Scientist: The target is a lysozyme inhibitor LprI family protein from Xanthomonadaceae: MEANNRDAAVLRPDYQACIAASGGVTPVMQDCIEAEAEFQAGRLASVYAKLLALLSAGNRAALESEQSAWMREKDAACAWNADEEGQGQRLEGNECALQMTASRADTLEKRLQSP

The starting antibody Fv, with heavy (HC) and light (LC) chains each numbered sequentially: VH: EVQLQQSGPELEKPGASVKISCMASGYTFDDYVMNWVKQSNGKSLEWIGNIYTRSGGTRYNQKFKDKATLTVDKSSSTAYMQLKSLTSEDSAVYYCARAPDYSPFASGFDYWGQGTSVTVSS VL: DIVMTQSPATLSVTPGDRVSLSCRASQSVFDLLHWYQQKSHESPRLLIKYTTASGIPSRFSGSGSGSDFTLSINSVEPEDVGVYYCQNPLITSSTFGSGTKLEIK

The two are predicted to dock like this:
């Protein structure tokens, strides 16, 4: 079974409604992204903690290493240059981070369902 | 040994600014988010905000968004918090505290600085 | 916004007692809650993350999920005197409870 990265991660309907109501105004869109990012980060943290609780010591260390590598991958993929770039690039970087966080949560949830 | 060493006590007048430092040692600075916490009257703990040391990205508690500015100097493994326009309500002990950046919510704040007392005289 | 409510505000005990400290969130915070201990004149110390203690005495344990959480001490010792704080893991909300002071009578 391939990872579902090409399938959009499940984001809440409230997020999509927030974006739609924003009228494309960048600061409003940033608020929408921040609210959903908080939810998806909490979801990721919850499933990660559940996985750690089920795993042996060696497999816990492996998962911790995976998570560290994932964070570095997210930072690199979602980077934006504050020196040269404006709110649009910041928006894109934040949306990138949101999508990667939600996708990671989906992946770990599937692992939790198949221990 | 993980250590977060904060700068010393500050005594300031209303309207002044103060910049508190938190120097990290004993771990890879870039792997952790630095959090800042205010403790008033030796009891209340309030999260001020955090800074991702790798990217410089910040998040703030809305209560402190216009009060605090968080920065890092990666070359010295030091985080800073500047508090501006001080009032007596800013008198408190301020802590830096780290969390892993791969799971900042799940891991909690595992190491704390010793605290920096800020006293704003009236 | 999430409000963390701790009870009781003060808990006076005798060494050897089994005690429980309550932390309630105003809405679900997933299964994630942290507990900190702060002794007099010290910075807070992470006591329990998730439901698993690490590097702390085995007499401490955490339980609960969703919005209701408990820190248990199965046999209180004099060095346990201090204030105990729960923390909501969602950083952009109010993150700490008001604390429960544990003291020896």
């Amino acid at each position: 079974m391939e990872a579902n990265n090409r399938d959009a991660a499940v984001l809440r309907p409230d997020y999509q409604a927030c974006i739609a109501a924003s009228g494309g105004v960048t600061p409003v869109m940033q608020d929408c992204i921040e609210a959903e990012a908080e939810f998806q980060a909490g979801r990721l943290a919850s499933v990660y903690a559940k996985l750690l609780a089920l795993l042996s010591a060696g497999n816990r260390a492996a998962l911790e290493s995976e998570q560290s590598a994932w964070m570095r991958e997210k930072d690199a993929a979602c980077a934006w240059n504050a020196d040269e770039e404006g709110q649009g690039q910041r928006l894109e970087g934040n949306e990138c981070a949101l999508q990667m966080t939600a996708s990671r949560a989906d992946t770990l949830e599937k692992r939790l369902q198949s221990p | 040994e993980v250590q977060l060493q904060q700068s010393g006590p500050e005594l300031e007048k209303p309207g002044a600014s103060v910049k508190i430092s938190c120097m990290a040692s004993g771990y890879t600075f870039d792997d952790y988010v630095m959090n800042w916490v205010k403790q008033s009257n030796g009891k209340s703990l309030e999260w001020i905000g955090n800074i991702y040391t790798r990217s410089g990205g910040t998040r703030y508690n809305q209560k402190f968004k216009d009060k605090a500015t968080l920065t890092v100097d990666k070359s010295s493994s030091t985080a800073y918090m500047q508090l501006k326009s001080l009032t007596s309500e800013d008198s408190a002990v301020y802590y830096c505290a780290r969390a892993p950046d791969y799971s900042p919510f799940a891991s909690g704040f595992d190491y704390w600085g010793q605290g920096t007392s800020v006293t704003v005289s009236s | 916004d999430i409000v963390m409510t701790q009870s009781p505000a003060t808990l006076s005990v005798t060494p050897g007692d089994r005690v429980s400290l309550s932390c309630r969130a105003s809405q679900s915070v997933f299964d994630l809650l942290h507990w900190y201990q702060q002794k007099s004149h010290e910075s807070p110390r992470l006591l329990i993350k998730y439901t698993t203690a690490s590097g702390i005495p085995s007499r401490f344990s955490g339980s609960g999920s969703g919005s209701d959480f408990t820190l248990s001490i199965n046999s209180v010792e004099p060095e346990d005197v201090g204030v105990y704080y729960c923390q909501n893991p969602l950083i952009t909300s109010s993150t700490f409870g008001s604390g429960t002071k544990l003291e020896i009578k």

Colleague: All structures and effects here come from computation, not from experiment.

Scientist: How would binding shift if the binder took on HC Arg54 to Glu and LC Phe30 to Tyr?

Colleague: It would likely weaken, so the start remains the parent sequence. HC Arg54, in CDR-H2, forms a salt bridge with target Asp75, while LC Phe30, in CDR-L1, rests on target Phe39, Gly42, Arg43 and Ser46. The variant cannot be placed reliably. Glu might repel Asp75, but either mutation could be responsible.

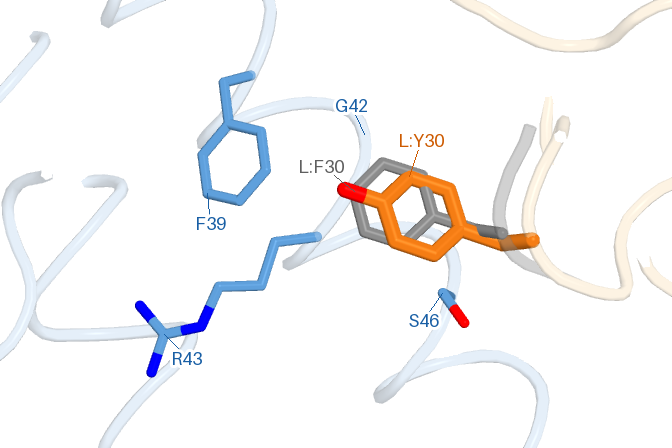
LC Phe30 to Tyr, old side chain gray and new orange, with target Phe39, Gly42, Arg43 and Ser46 in blue. Here and below, any dashes link polar atoms that lie close in one sampled model; the discussion ignores those that don't recur across predictions.

Scientist: What is the impact of HC Phe109 to Met with LC Ala53 to Ile?

Colleague: Predicted binding strength increases, and both are carried forward. In CDR-L2, Ile reaches target Leu52, where Ala had no stable contact, plausibly extending the hydrophobic interface. Neither residue at HC 109, in CDR-H3, steadily touches the target, though an indirect effect is possible. Among other shifts, LC Lys49 gains a salt bridge to target Glu64, while LC Asp31 loses its bridge to target Lys50.

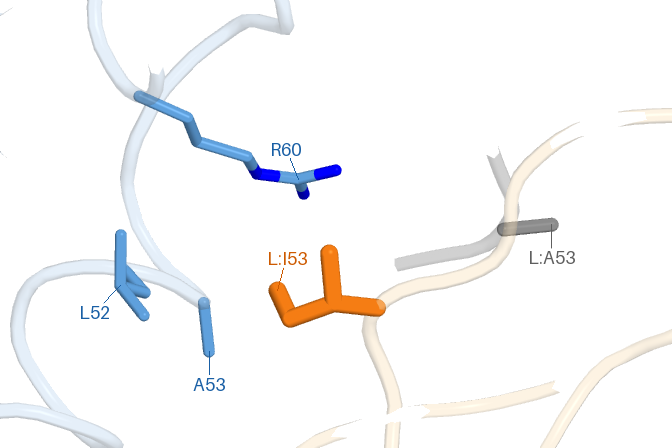
LC Ala53 to Ile near target Leu52, Ala53 and Arg60, with the old binder overlaid on the new pose.

Scientist: Estimate whether HC Arg54 to Leu with HC Tyr102 to Ser improves, impairs or maintains binding.

Colleague: It likely impairs binding, so neither stays. Leu gives up the salt bridge to target Asp75 and only grazes Arg72. In CDR-H3, Ser102 makes a backbone hydrogen bond to target Gln67 but lacks Tyr's packing against Glu64. Either loss could matter.

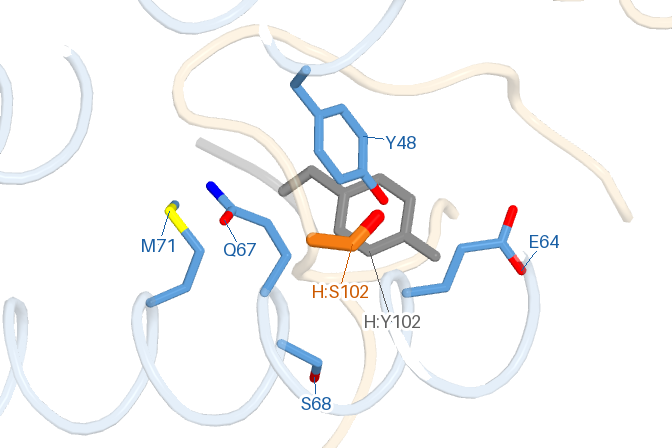
HC Tyr102 to Ser, with target Glu64, Gln67 and their neighbors.

Scientist: Is binding enhanced by LC Leu32 to Val?

Colleague: Yes, it is predicted to be, and Val joins the parent sequence. Both side chains lie against target Ala45 and Ser46, so local contacts don't explain the gain. The shorter one may let neighboring loops settle, since HC Tyr102 gains a backbone hydrogen bond to target Gln67 and HC Asp101 no longer sits near the like-charged target Asp75.

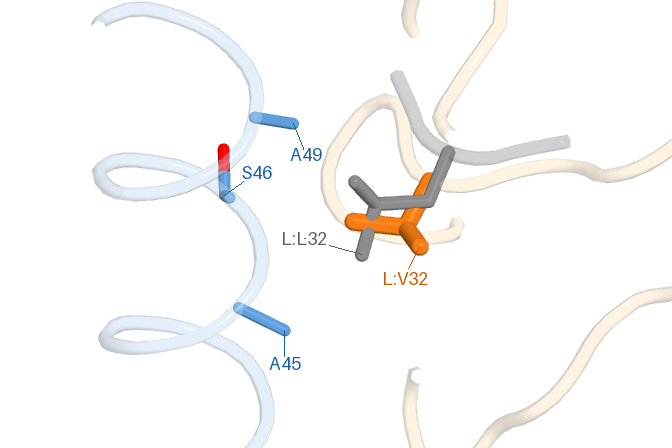
LC Leu32 to Val, with target Ala45, Ser46 and Ala49.

Scientist: Are HC Tyr102 to Leu and LC Phe30 to Ser tolerated without loss of affinity?

Colleague: Yes, and predicted affinity even improves, so both are kept. Leu loses target Tyr48 but preserves the packing on Glu64, Gln67 and Ser68 and the backbone hydrogen bond. Ser surrenders Phe's broad contact, merely brushing target Ser46. Gains elsewhere may compensate: HC Asp30 pairs with target Arg72, and HC Pro104 meets target Trp70. This step cannot credit either mutation alone.

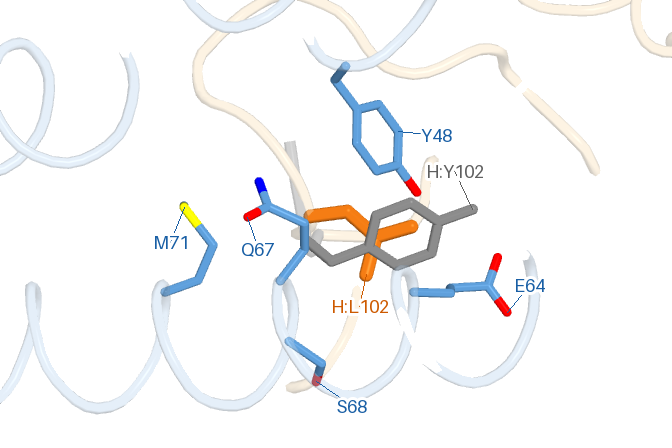
HC Tyr102 to Leu, with target Tyr48, Glu64, Gln67 and Ser68.

Scientist: Should I expect HC Asp101 to Pro with HC Leu102 to Trp to boost binding?

Colleague: No, expect a steep decline, and the parent sequence stands. Pro removes a negative charge near target Asp75, but no dependable binding pose emerges. It may distort CDR-H3, or Trp may be too bulky for Leu's place against target Gln67 and Ser68.

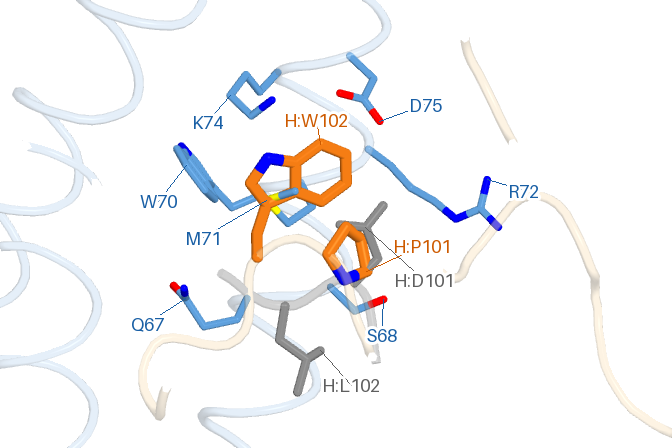
HC Asp101 to Pro and Leu102 to Trp, overlaid on the earlier pose near target Gln67, Ser68 and Asp75.

Scientist: How would binding shift with LC Tyr50 to Asn?

Colleague: It would likely weaken greatly, so Tyr stays. This CDR-L2 ring covers target Tyr48, Ala49 and Leu52, a largely hydrophobic patch that a small polar amide probably cannot cover. The variant's placement is uncertain.

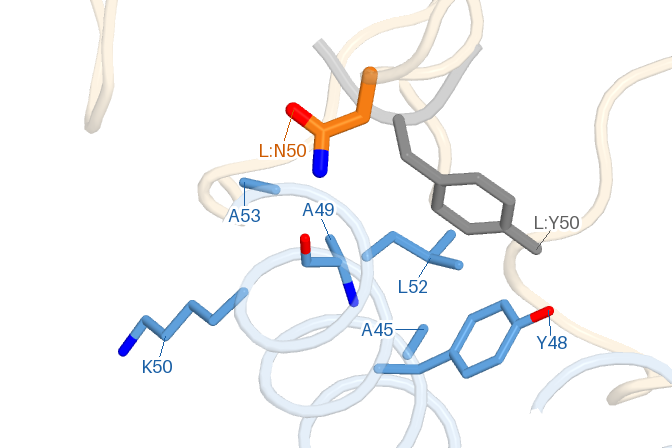
LC Tyr50 to Asn, overlaid on the earlier pose near target Tyr48, Ala49 and Leu52.

Scientist: What does HC Tyr52 to His do to binding strength?

Colleague: Computed binding strength increases, and His enters the parent sequence. Tyr has no lasting contact from this CDR-H2 position, whereas His hydrogen bonds to target Asp75. Its ring nitrogen seems better placed to donate to that carboxylate. HC Asp101 also gains packing against target Met71.

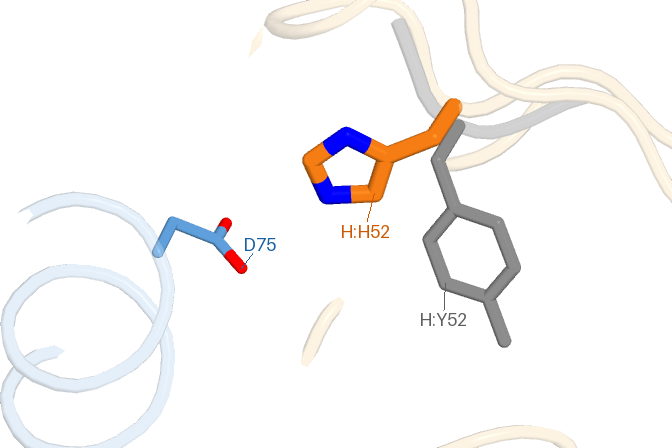
HC Tyr52 to His, with target Asp75.

Scientist: Would HC Ser103 to Trp improve, impair or maintain binding?

Colleague: It likely impairs binding severely and is dropped. In CDR-H3, Ser lightly touches target Leu44, Ala45, Gln67 and Met71. Trp presses on target Ala41 and Ala45, but HC Pro104 loses target Met71, suggesting that the bulk displaces the loop.

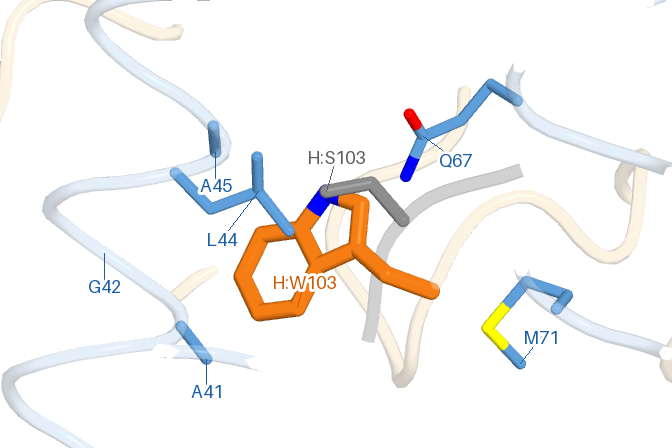
HC Ser103 to Trp, with target Ala41, Leu44, Ala45 and Met71.

Scientist: Is binding enhanced by HC Asp101 to Gly?

Colleague: No, predicted binding is greatly diminished, so Asp remains. Despite the like charge of target Asp75 nearby, Asp rests against target Met71. Gly removes that side chain and may loosen the loop, though there is no trustworthy pose to confirm it.

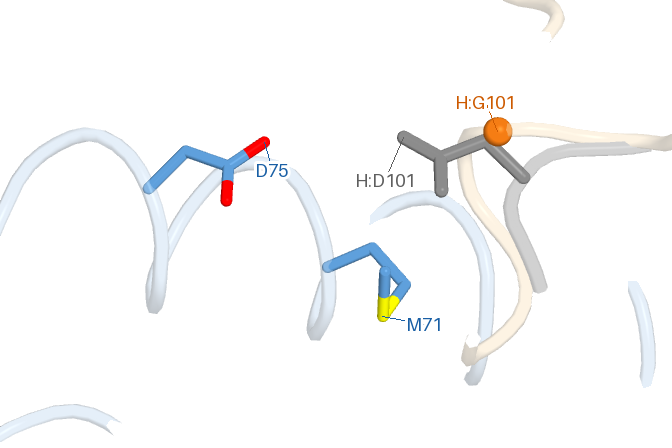
HC Asp101 to Gly, overlaid on the earlier pose near target Met71 and Asp75.

Scientist: Is HC Arg54 to Ser tolerated without loss of affinity?

Colleague: No, much of the predicted affinity is lost, and Arg is retained. Ser loses both the salt bridge to target Asp75 and the packing on Arg72, while HC Leu102 loses its hydrogen bond to target Gln67. Arg's reach and positive charge probably both matter, consistent with the earlier Glu and Leu steps.

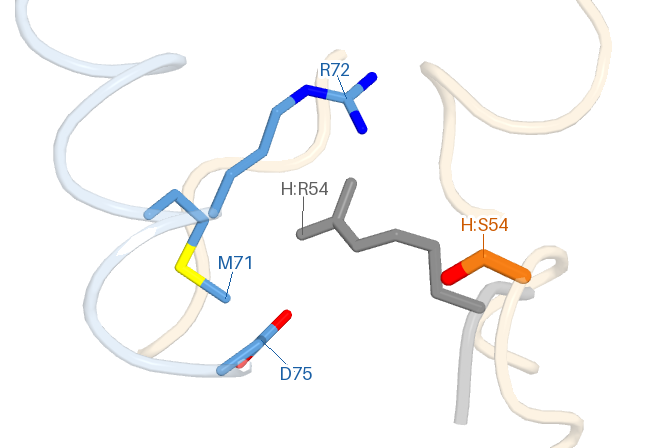
HC Arg54 to Ser, with target Met71, Arg72 and Asp75.

Scientist: Should I expect HC Leu102 to Phe to boost binding?

Colleague: No, expect a large decline, so Leu stays. Phe contacts target Tyr48 and Gln67 but loses Glu64, Ser68 and the backbone hydrogen bond. Its loop neighbors also lose packing, HC Asp101 on target Met71 and HC Pro104 on target Trp70. Leu may seat the loop better, although Tyr made that hydrogen bond earlier, so a ring alone doesn't preclude it.

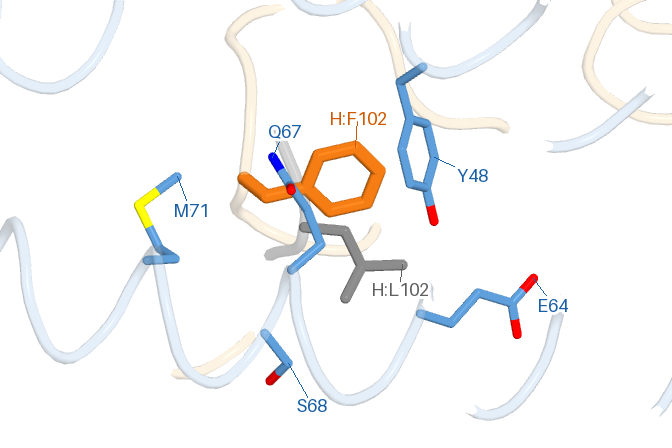
HC Leu102 to Phe, with target Tyr48, Glu64, Gln67 and Ser68.

Scientist: How would binding shift with HC Asp31 to Glu?

Colleague: It would probably not shift, and the parent sequence is unchanged. In CDR-H1, Asp forms a salt bridge with target Arg72, which the longer Glu only skims. Neighboring HC Asp30 also pairs with Arg72 and may cushion the loss.

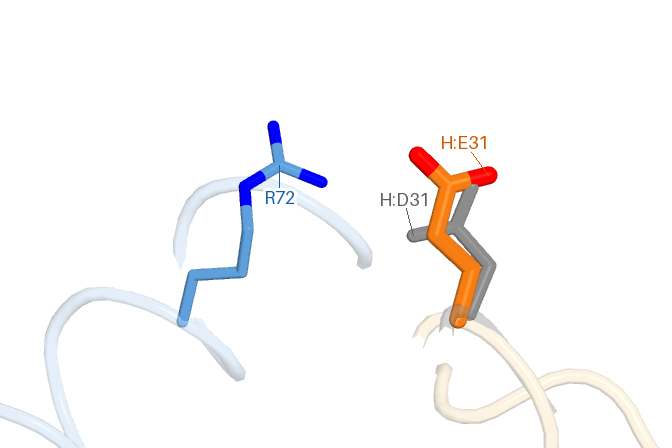
HC Asp31 to Glu, with target Arg72.

Scientist: What is the impact of LC Val32 to Ile with LC Tyr50 to Val?

Colleague: Modelled binding strength falls sharply, and neither is kept. Position 32 moves from target Ala45 to Ala49. Val50 meets target Ala53 instead of the patch Tyr covers, and LC Ile53 loses target Leu52. Losing the ring is a plausible cause, given the Asn result, but Ile32 may contribute.

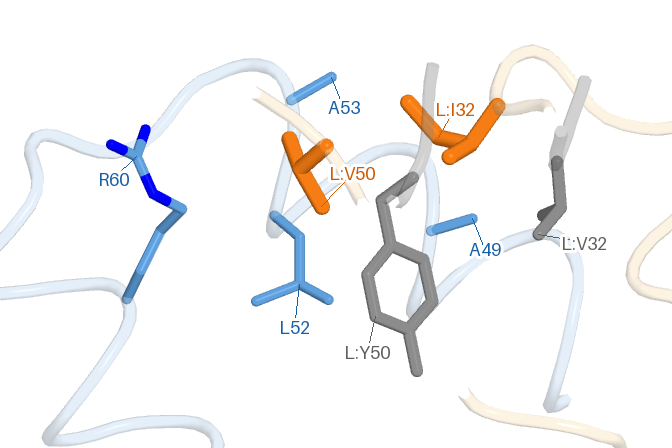
LC Val32 to Ile and Tyr50 to Val near target Ala49, Leu52 and Ala53, with the old binder overlaid on the new pose.

Scientist: Estimate whether HC Asp30 to Asn with HC Ala106 to Ser improves, impairs or maintains binding.

Colleague: It likely impairs binding, so both are dropped. Neutral Asn cannot keep the salt bridge to target Arg72, and Ser, in CDR-H3, loses Ala's faint contact with target Ala45. HC Pro104 trades target Met71 for Thr101, and HC Phe105 gains target Leu44 and Ala45. The missing charge may be the cost, but this step doesn't isolate it.

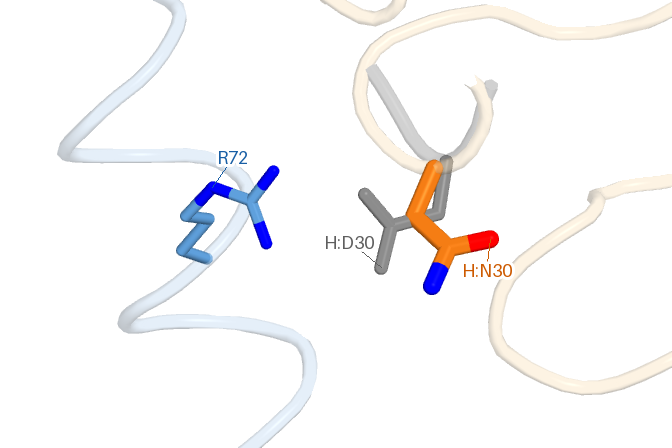
HC Asp30 to Asn, with target Arg72.

Scientist: Is binding enhanced by LC Tyr50 to Ser?

Colleague: No, it is predicted to be greatly diminished, so Tyr remains. As with Asn, the complex cannot be modelled with confidence. Ser is probably too small and polar to replace the ring against target Tyr48, Ala49 and Leu52.

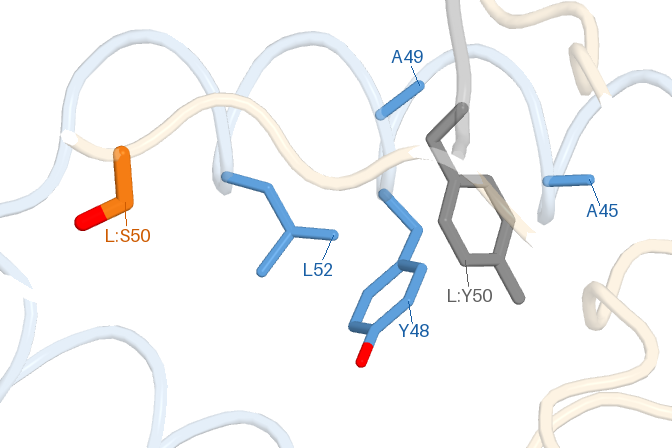
LC Tyr50 to Ser, overlaid on the earlier pose near target Tyr48, Ala49 and Leu52.

Scientist: Are HC Ser103 to Trp and HC Pro104 to Gly tolerated together?

Colleague: No, predicted affinity drops heavily, and neither is adopted. Trp leans on target Leu44 and Ala45, which Ser only grazes, but Gly loses Pro's contact with target Trp70 and Met71. Trp is already costly alone, so Gly's share is unclear.

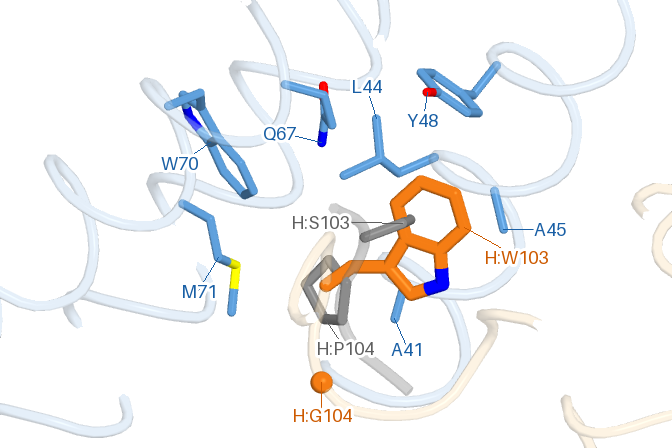
HC Ser103 to Trp and Pro104 to Gly, with target Leu44, Ala45, Trp70 and Met71.

Scientist: Which design comes out best?

Colleague: The one combining HC Tyr52 to His, Tyr102 to Leu and Phe109 to Met with LC Phe30 to Ser, Leu32 to Val and Ala53 to Ile. Its interface is confidently modelled, and its predicted binding is far better than the start's: VH: EVQLQQSGPELEKPGASVKISCMASGYTFDDYVMNWVKQSNGKSLEWIGNIHTRSGGTRYNQKFKDKATLTVDKSSSTAYMQLKSLTSEDSAVYYCARAPDLSPFASGMDYWGQGTSVTVSS VL: DIVMTQSPATLSVTPGDRVSLSCRASQSVSDVLHWYQQKSHESPRLLIKYTTISGIPSRFSGSGSGSDFTLSINSVEPEDVGVYYCQNPLITSSTFGSGTKLEIK

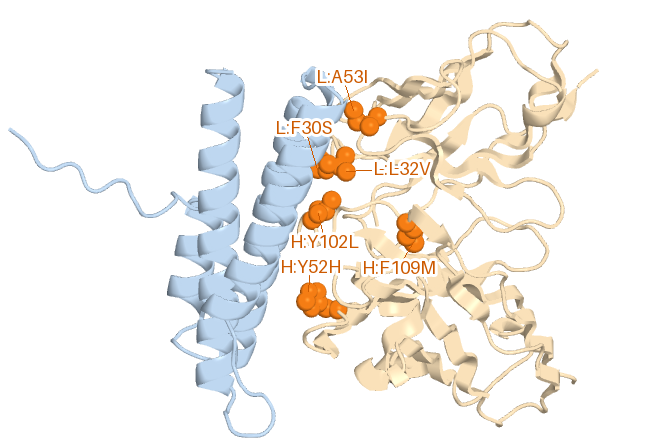
The final complex, target pale blue and binder pale orange, with side chains that differ from the start as orange spheres.

Scientist: What does this target want from a binder?

Colleague: The predictions favor complementary polar groups around target Arg72 and Asp75: acidic residues at HC 30 and 31 for the former, and HC Arg54 and the hydrogen-bonding HC His52 for the latter. Along the target helix from Glu64 to Met71, they favor HC Asp101, Leu102, a small Ser103 and Pro104, though Pro is never changed alone.

On the LC, they favor aromatic Tyr50 over target Tyr48, Ala49 and Leu52, and compact Val32 against target Ala45. LC Ile53 on target Leu52 and LC Ser30 on target Gly42 also fit, but each arrives with another mutation.

They disfavor shrinking LC Tyr50, replacing HC Arg54, stripping the side chain from HC 101, and putting Phe at HC 102 or Trp at HC 103. New packing does not appear to help when it unseats the rest of the loop.